A nanobody against an Atlantic cod CARD domain-containing protein

An arginine on a helix of the target, a CARD domain-containing protein from Gadus morhua, was met by all three CDR loops of the starting nanobody. Around it lay other basic side chains, an aspartate and a phenylalanine. Every structure described here, and every gain, loss or tie, was computed rather than measured.

Target sequence: LAEEVTVPRELRRIRSEFVKGVSEPAIKGLLDDLWQQKVFSSEEKDYVMAERTKADQARRLIDMVFGKGERASQAMIDSMKKRDQHLCSTLGLMSSPAGVGKLLPLIYF

Starting nanobody: QVQLQESGGGLVQAGGSLRLSCAVSGSTSRPYFMDWYRQAPGKQRELVASLLSNGITYYADSVKGRFTITRDNAKNTVYLQMNSLKPEDTAVYYCHAELRSPSDPDGSEDYWGQGTQVTVSS

Numbering is sequential along each chain and follows no antibody scheme. The arginine, target R12, formed salt bridges with binder D35 and E98, hydrogen-bonded to binder S50 and lay against binder F33. Each trial changed the parent, meaning the best nanobody so far, and was compared with it.

Trial 1, S50W in CDR2, was expected to reduce affinity greatly. The serine had hydrogen-bonded to target R12 and touched target F66, whereas tryptophan only leaned on R12. The pose shifted and binder L47 and I56 left their original partners, suggesting there was too little room for an indole.

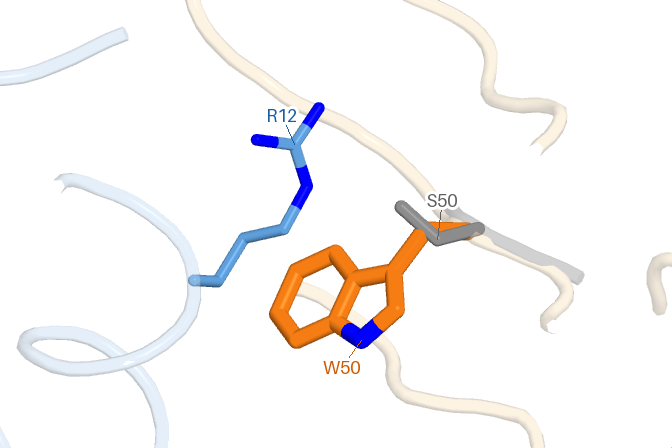
S50W beside target R12, with the old binder laid onto the new pose, the old side chain gray, the new one orange and the target blue. Dashes in these pictures mark polar contacts in a single prediction; a bond that most other predictions lack is treated as absent in the text.

In trial 2, E98T in CDR3 was expected to reduce affinity. The glutamate's salt bridge to target R12 gave way to a glancing contact, presumably because threonine is shorter and uncharged.

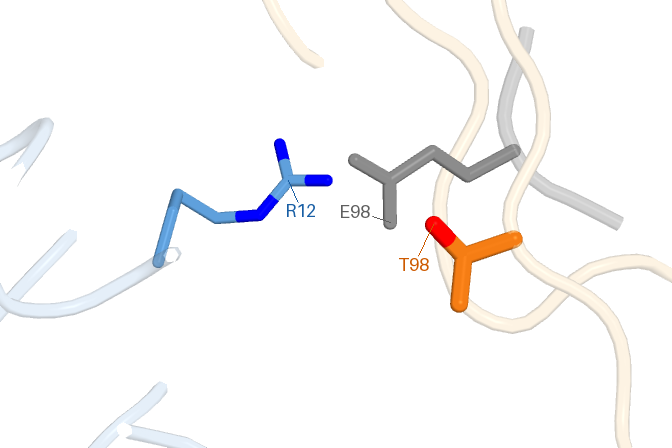
E98T beside target R12.

Trial 3 made D104Q in CDR3, and a large reduction in affinity was expected. The aspartate had paired with target K20, which the neutral glutamine hardly reached. The pose also moved and binder E98 switched from target R12 to R15, so the cost may have gone beyond the lost charge.

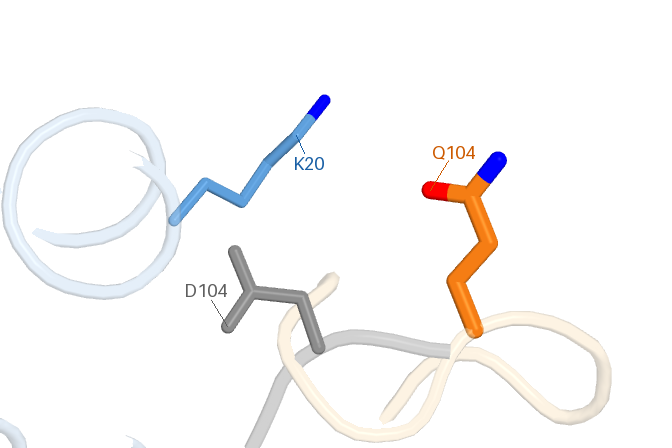
D104Q and target K20, with the old binder laid onto the new pose.

S108T in CDR3, trial 4, was expected to enhance affinity. Neither serine nor threonine kept a steady contact with the target, so the contacts did not explain the gain, though a branched side chain might have steadied the loop. S108T was carried forward. In the model of this new parent, binder Y32 hydrogen-bonded to target D63, having started on target R15.

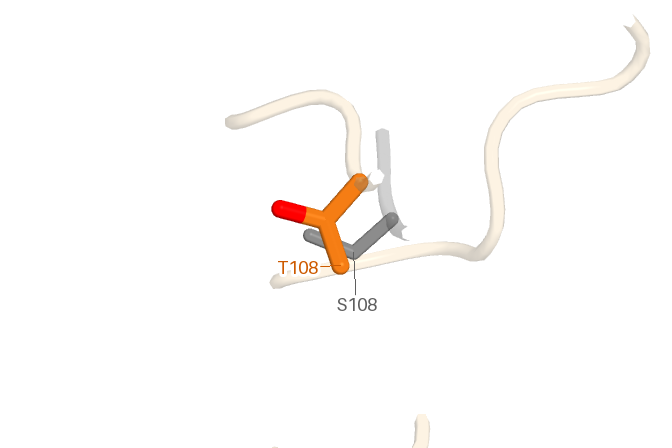
S108T, with no target residue near enough to draw.

Trial 5, S53K in CDR2, was expected to leave affinity about the same. Neither side chain engaged the target consistently, and the loss of the bond from binder Y32 to target D63 brought no evident net cost. The parent was retained.

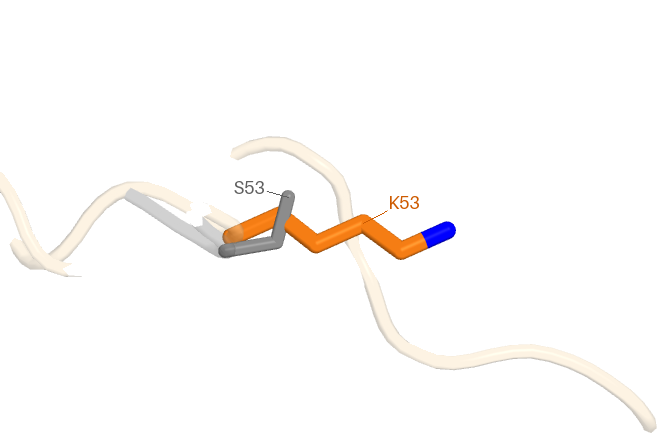
S53K, with no target residue near enough to draw.

For T57L in CDR2, trial 6, little difference in affinity was expected. Threonine and leucine both merely grazed target G67, which probably left little to gain or lose. The change was not kept.

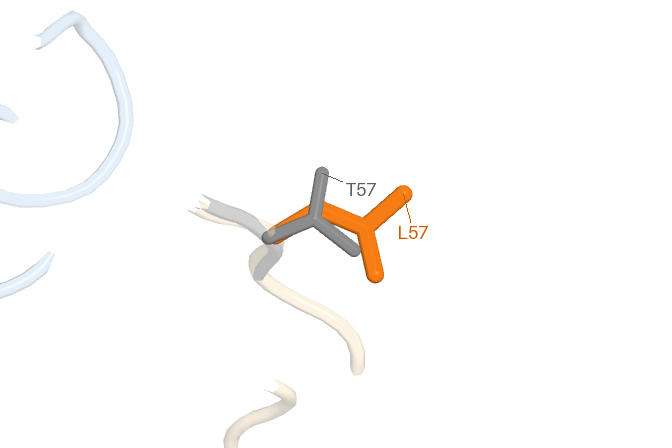
T57L, with no target residue near enough to draw.

Trial 7 combined F33Y/Y58W, in CDR1 and CDR2, and was expected to reduce affinity sharply. Binder Y33 kept the phenylalanine's contacts with target R12 and R15, adding target F66 and a hydrogen bond to target D63. Binder W58 still covered target P8 and F66 but lost G69, and the pose shifted. The larger side chains may have fitted poorly, though the loss could not be assigned to either.

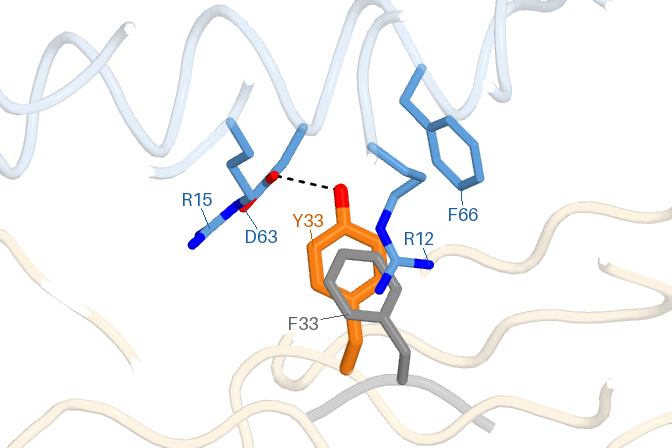
F33Y among target R12, R15, D63 and F66.

I56T in CDR2, trial 8, was expected to reduce affinity greatly. Isoleucine had rested on target D63 and M64, while threonine only brushed target G67 in a shifted pose. The smaller, more polar side chain apparently could not cover the same surface.

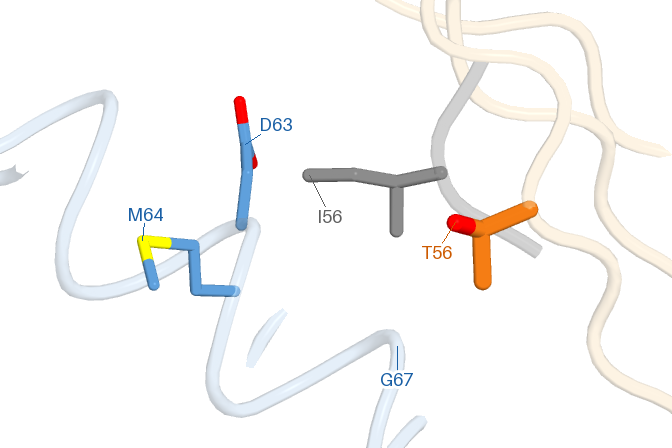
I56T with target D63, M64 and G67.

In trial 9, Y58F brought a large expected reduction in affinity. The tyrosine had lain across target P8, F66 and G69, but the variant could not be placed reliably on the target. This hinted at a role for the hydroxyl, although the contacts did not show what it was.

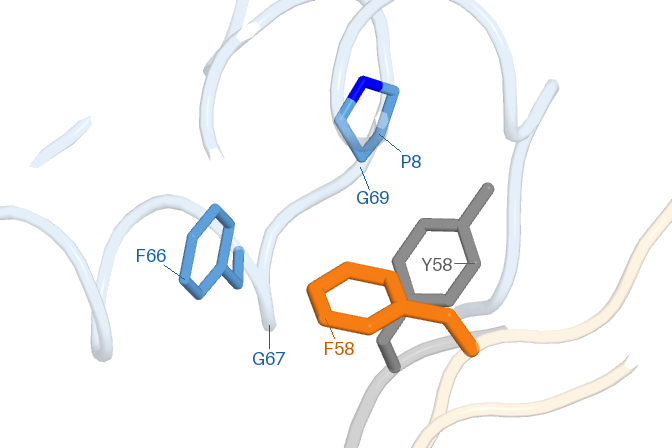
Y58F with target P8, F66, G67 and G69.

Trial 10, Y32W in CDR1, was expected to reduce affinity markedly. Tyrosine had touched and hydrogen-bonded to target D63, whereas tryptophan lay against target R15 and R59 without a hydrogen bond. The bulkier ring seemed a poorer match for this polar patch.

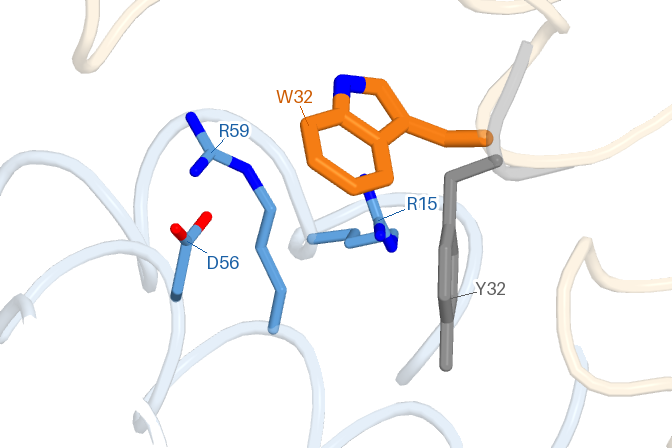
Y32W with target R15, D56 and R59, the old binder laid onto the new pose.

Y32D followed in trial 11 and was expected to reduce affinity greatly. The aspartate gave up target D63 for salt bridges with target R15 and R59, but the pose shifted and binder I56 came off target D63 and M64. The new charge pairs apparently did not repay the lost ring and disturbed packing.

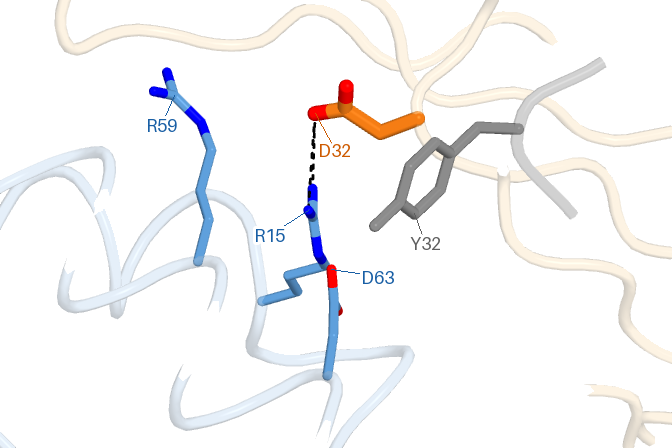
Y32D with target R15, R59 and D63.

A steep reduction in affinity was expected from I56G in trial 12. Glycine left nothing to cover target D63 and M64 and made no lasting contact. Together with I56T, this suggested that the position needed nonpolar bulk.

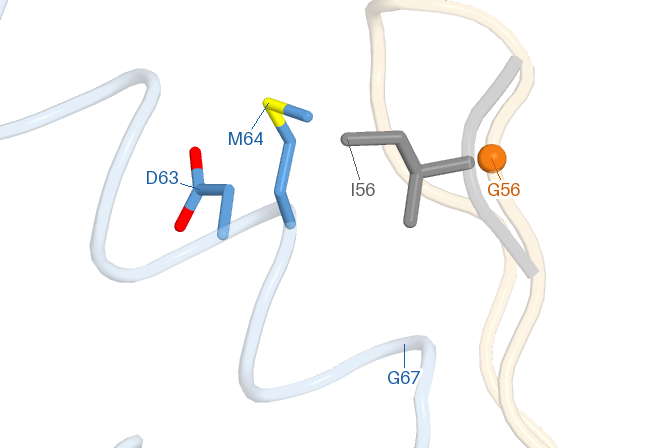
I56G with target D63, M64 and G67.

Trial 13, F33L/Y58F, was expected to reduce affinity severely. The nanobody took a different pose, in which leucine only skimmed target R12 and R15, the old ring's partners. Binder F58 kept target P8 but traded F66 and G69 for R12. Since Y58F alone had already fared badly, the leucine's share was unclear.

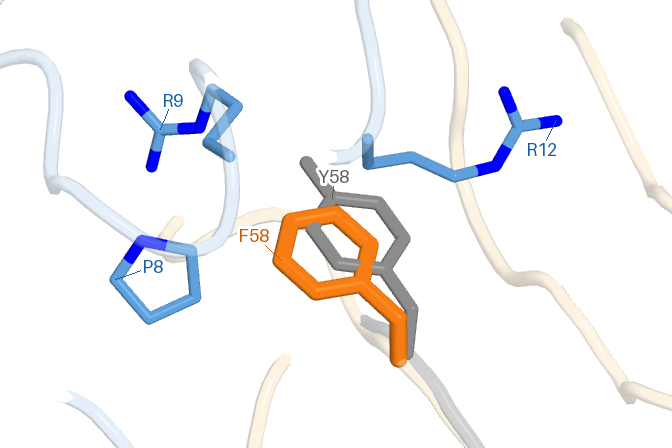
Y58F with target P8, R9 and R12, the old binder laid onto the new pose.

In trial 14, F33W was expected to reduce affinity greatly. Like tyrosine earlier, tryptophan kept target R12 and R15, reached target F66 and hydrogen-bonded to target D63. The pose again shifted, with binder Y32 losing its bond to D63 and binder L47 leaving F66. A larger residue here seemed to gain contacts at its neighbours' expense.

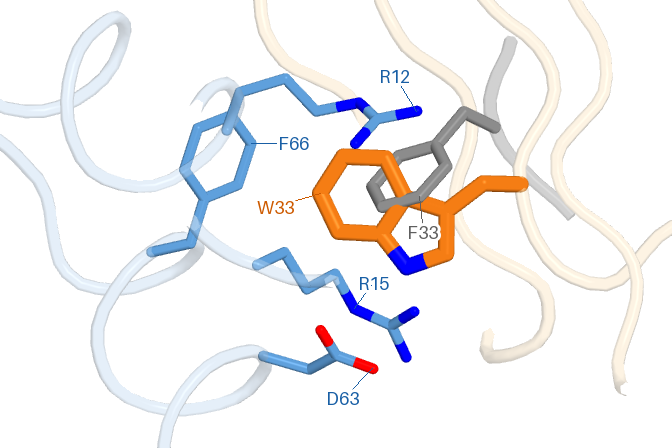
F33W among target R12, R15, D63 and F66.

D35G in CDR1, trial 15, was expected to reduce affinity sharply. It removed a salt bridge to target R12, and no dependable binding pose emerged, consistent with the aspartate anchoring the nanobody.

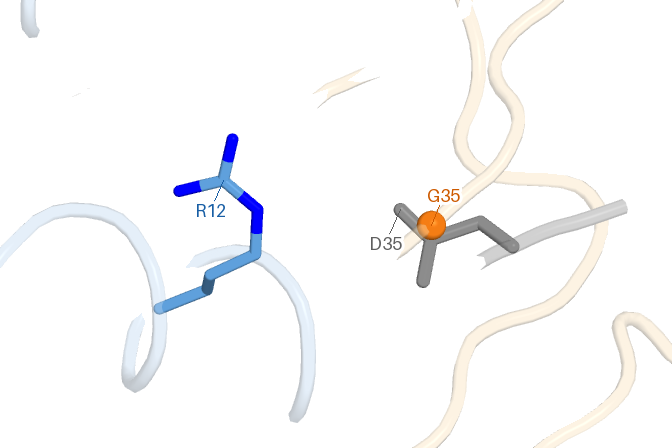
D35G beside target R12.

Trial 16 paired S50M/Y58G, with a large reduction in affinity expected. Methionine touched target V7 and F66 but lacked the serine's hydrogen bond to target R12. Glycine lost the tyrosine's hold on target P8, F66 and G69 and scarcely met target V5 and V7. The nanobody sat differently, and either change could have been responsible.

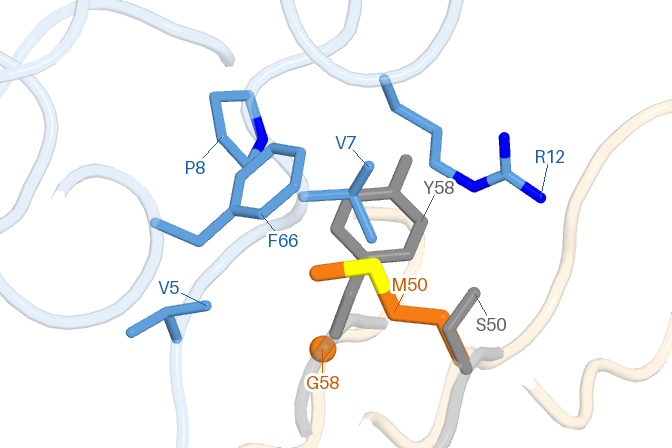
S50M/Y58G with target V5, V7, P8, R12 and F66, the old binder laid onto the new pose.

In trial 17, D35V was expected to reduce affinity greatly. Valine replaced the salt bridge to target R12 with a faint touch on target F66, and binder L47 and S50 slid off F66 as the pose moved. With glycine and valine both faring poorly, the missing carboxylate was the likely common cause.

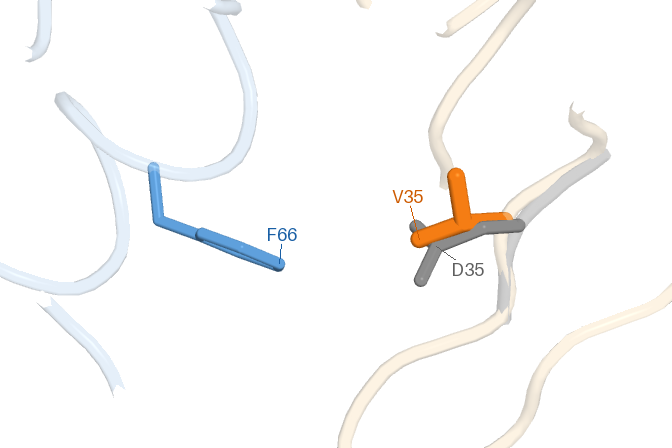
D35V and target F66, with the old binder laid onto the new pose.

Trial 18, S53K/L99Y in CDR2 and CDR3, was expected to enhance affinity, and both changes were kept. Neither position held a steady target contact before or after, leaving the gain unexplained. S53K alone had been neutral, which pointed to L99Y or to the combination.

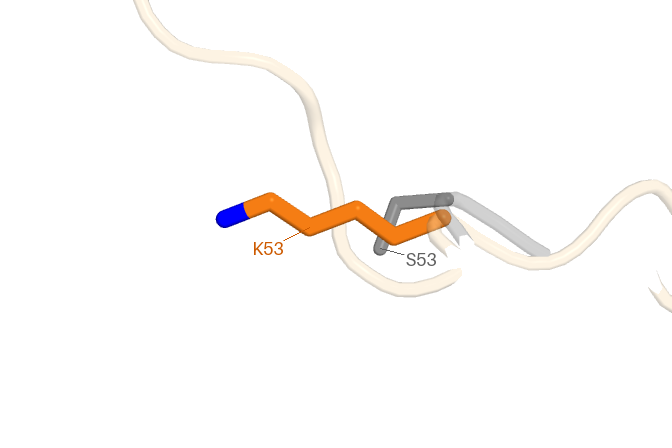
S53K, with no target residue near enough to draw.

The best design overall was therefore S53K/L99Y/S108T. It had a confidently predicted interface, and its changes together were expected to enhance affinity greatly over the start.

Final nanobody: QVQLQESGGGLVQAGGSLRLSCAVSGSTSRPYFMDWYRQAPGKQRELVASLLKNGITYYADSVKGRFTITRDNAKNTVYLQMNSLKPEDTAVYYCHAEYRSPSDPDGTEDYWGQGTQVTVSS

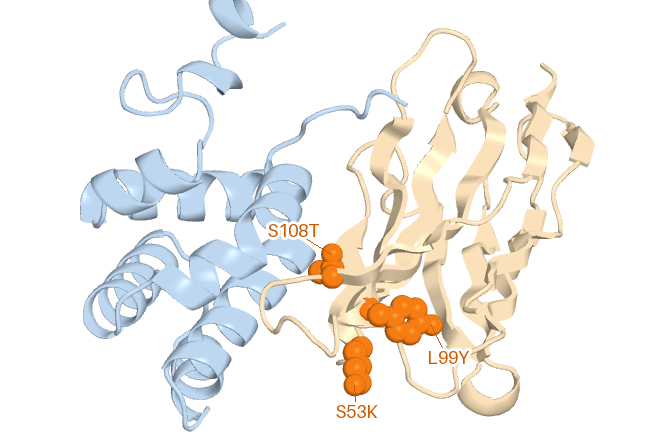
The whole final complex, with the target pale blue, the binder pale orange and the side chains of S53K, L99Y and S108T as orange spheres.

The predictions favored a binder that surrounded target R12 with acids at positions 35 and 98, a small hydrogen-bonding serine at 50 and phenylalanine at 33. Nearby they favored isoleucine at 56 against target D63 and M64, tyrosine with its hydroxyl at 58 over target P8, F66 and G69, and tyrosine at 32, which was back on target R15 in the final model. An acidic CDR3 suited target K20, whose salt bridge came from binder D104 at first and D106 at the end. Binder L47 and L52 on target F66, and the backbone pairing of binder R45 with target A2 and E4, were also part of the interface but were never varied.

The changes to avoid, by these predictions, were removing those acids, enlarging 32, 33 or 50, and trimming 32, 56 or 58, even when a new hydrogen bond or salt bridge appeared. They favored keeping the contact residues and adjusting positions off the interface, particularly in CDR3.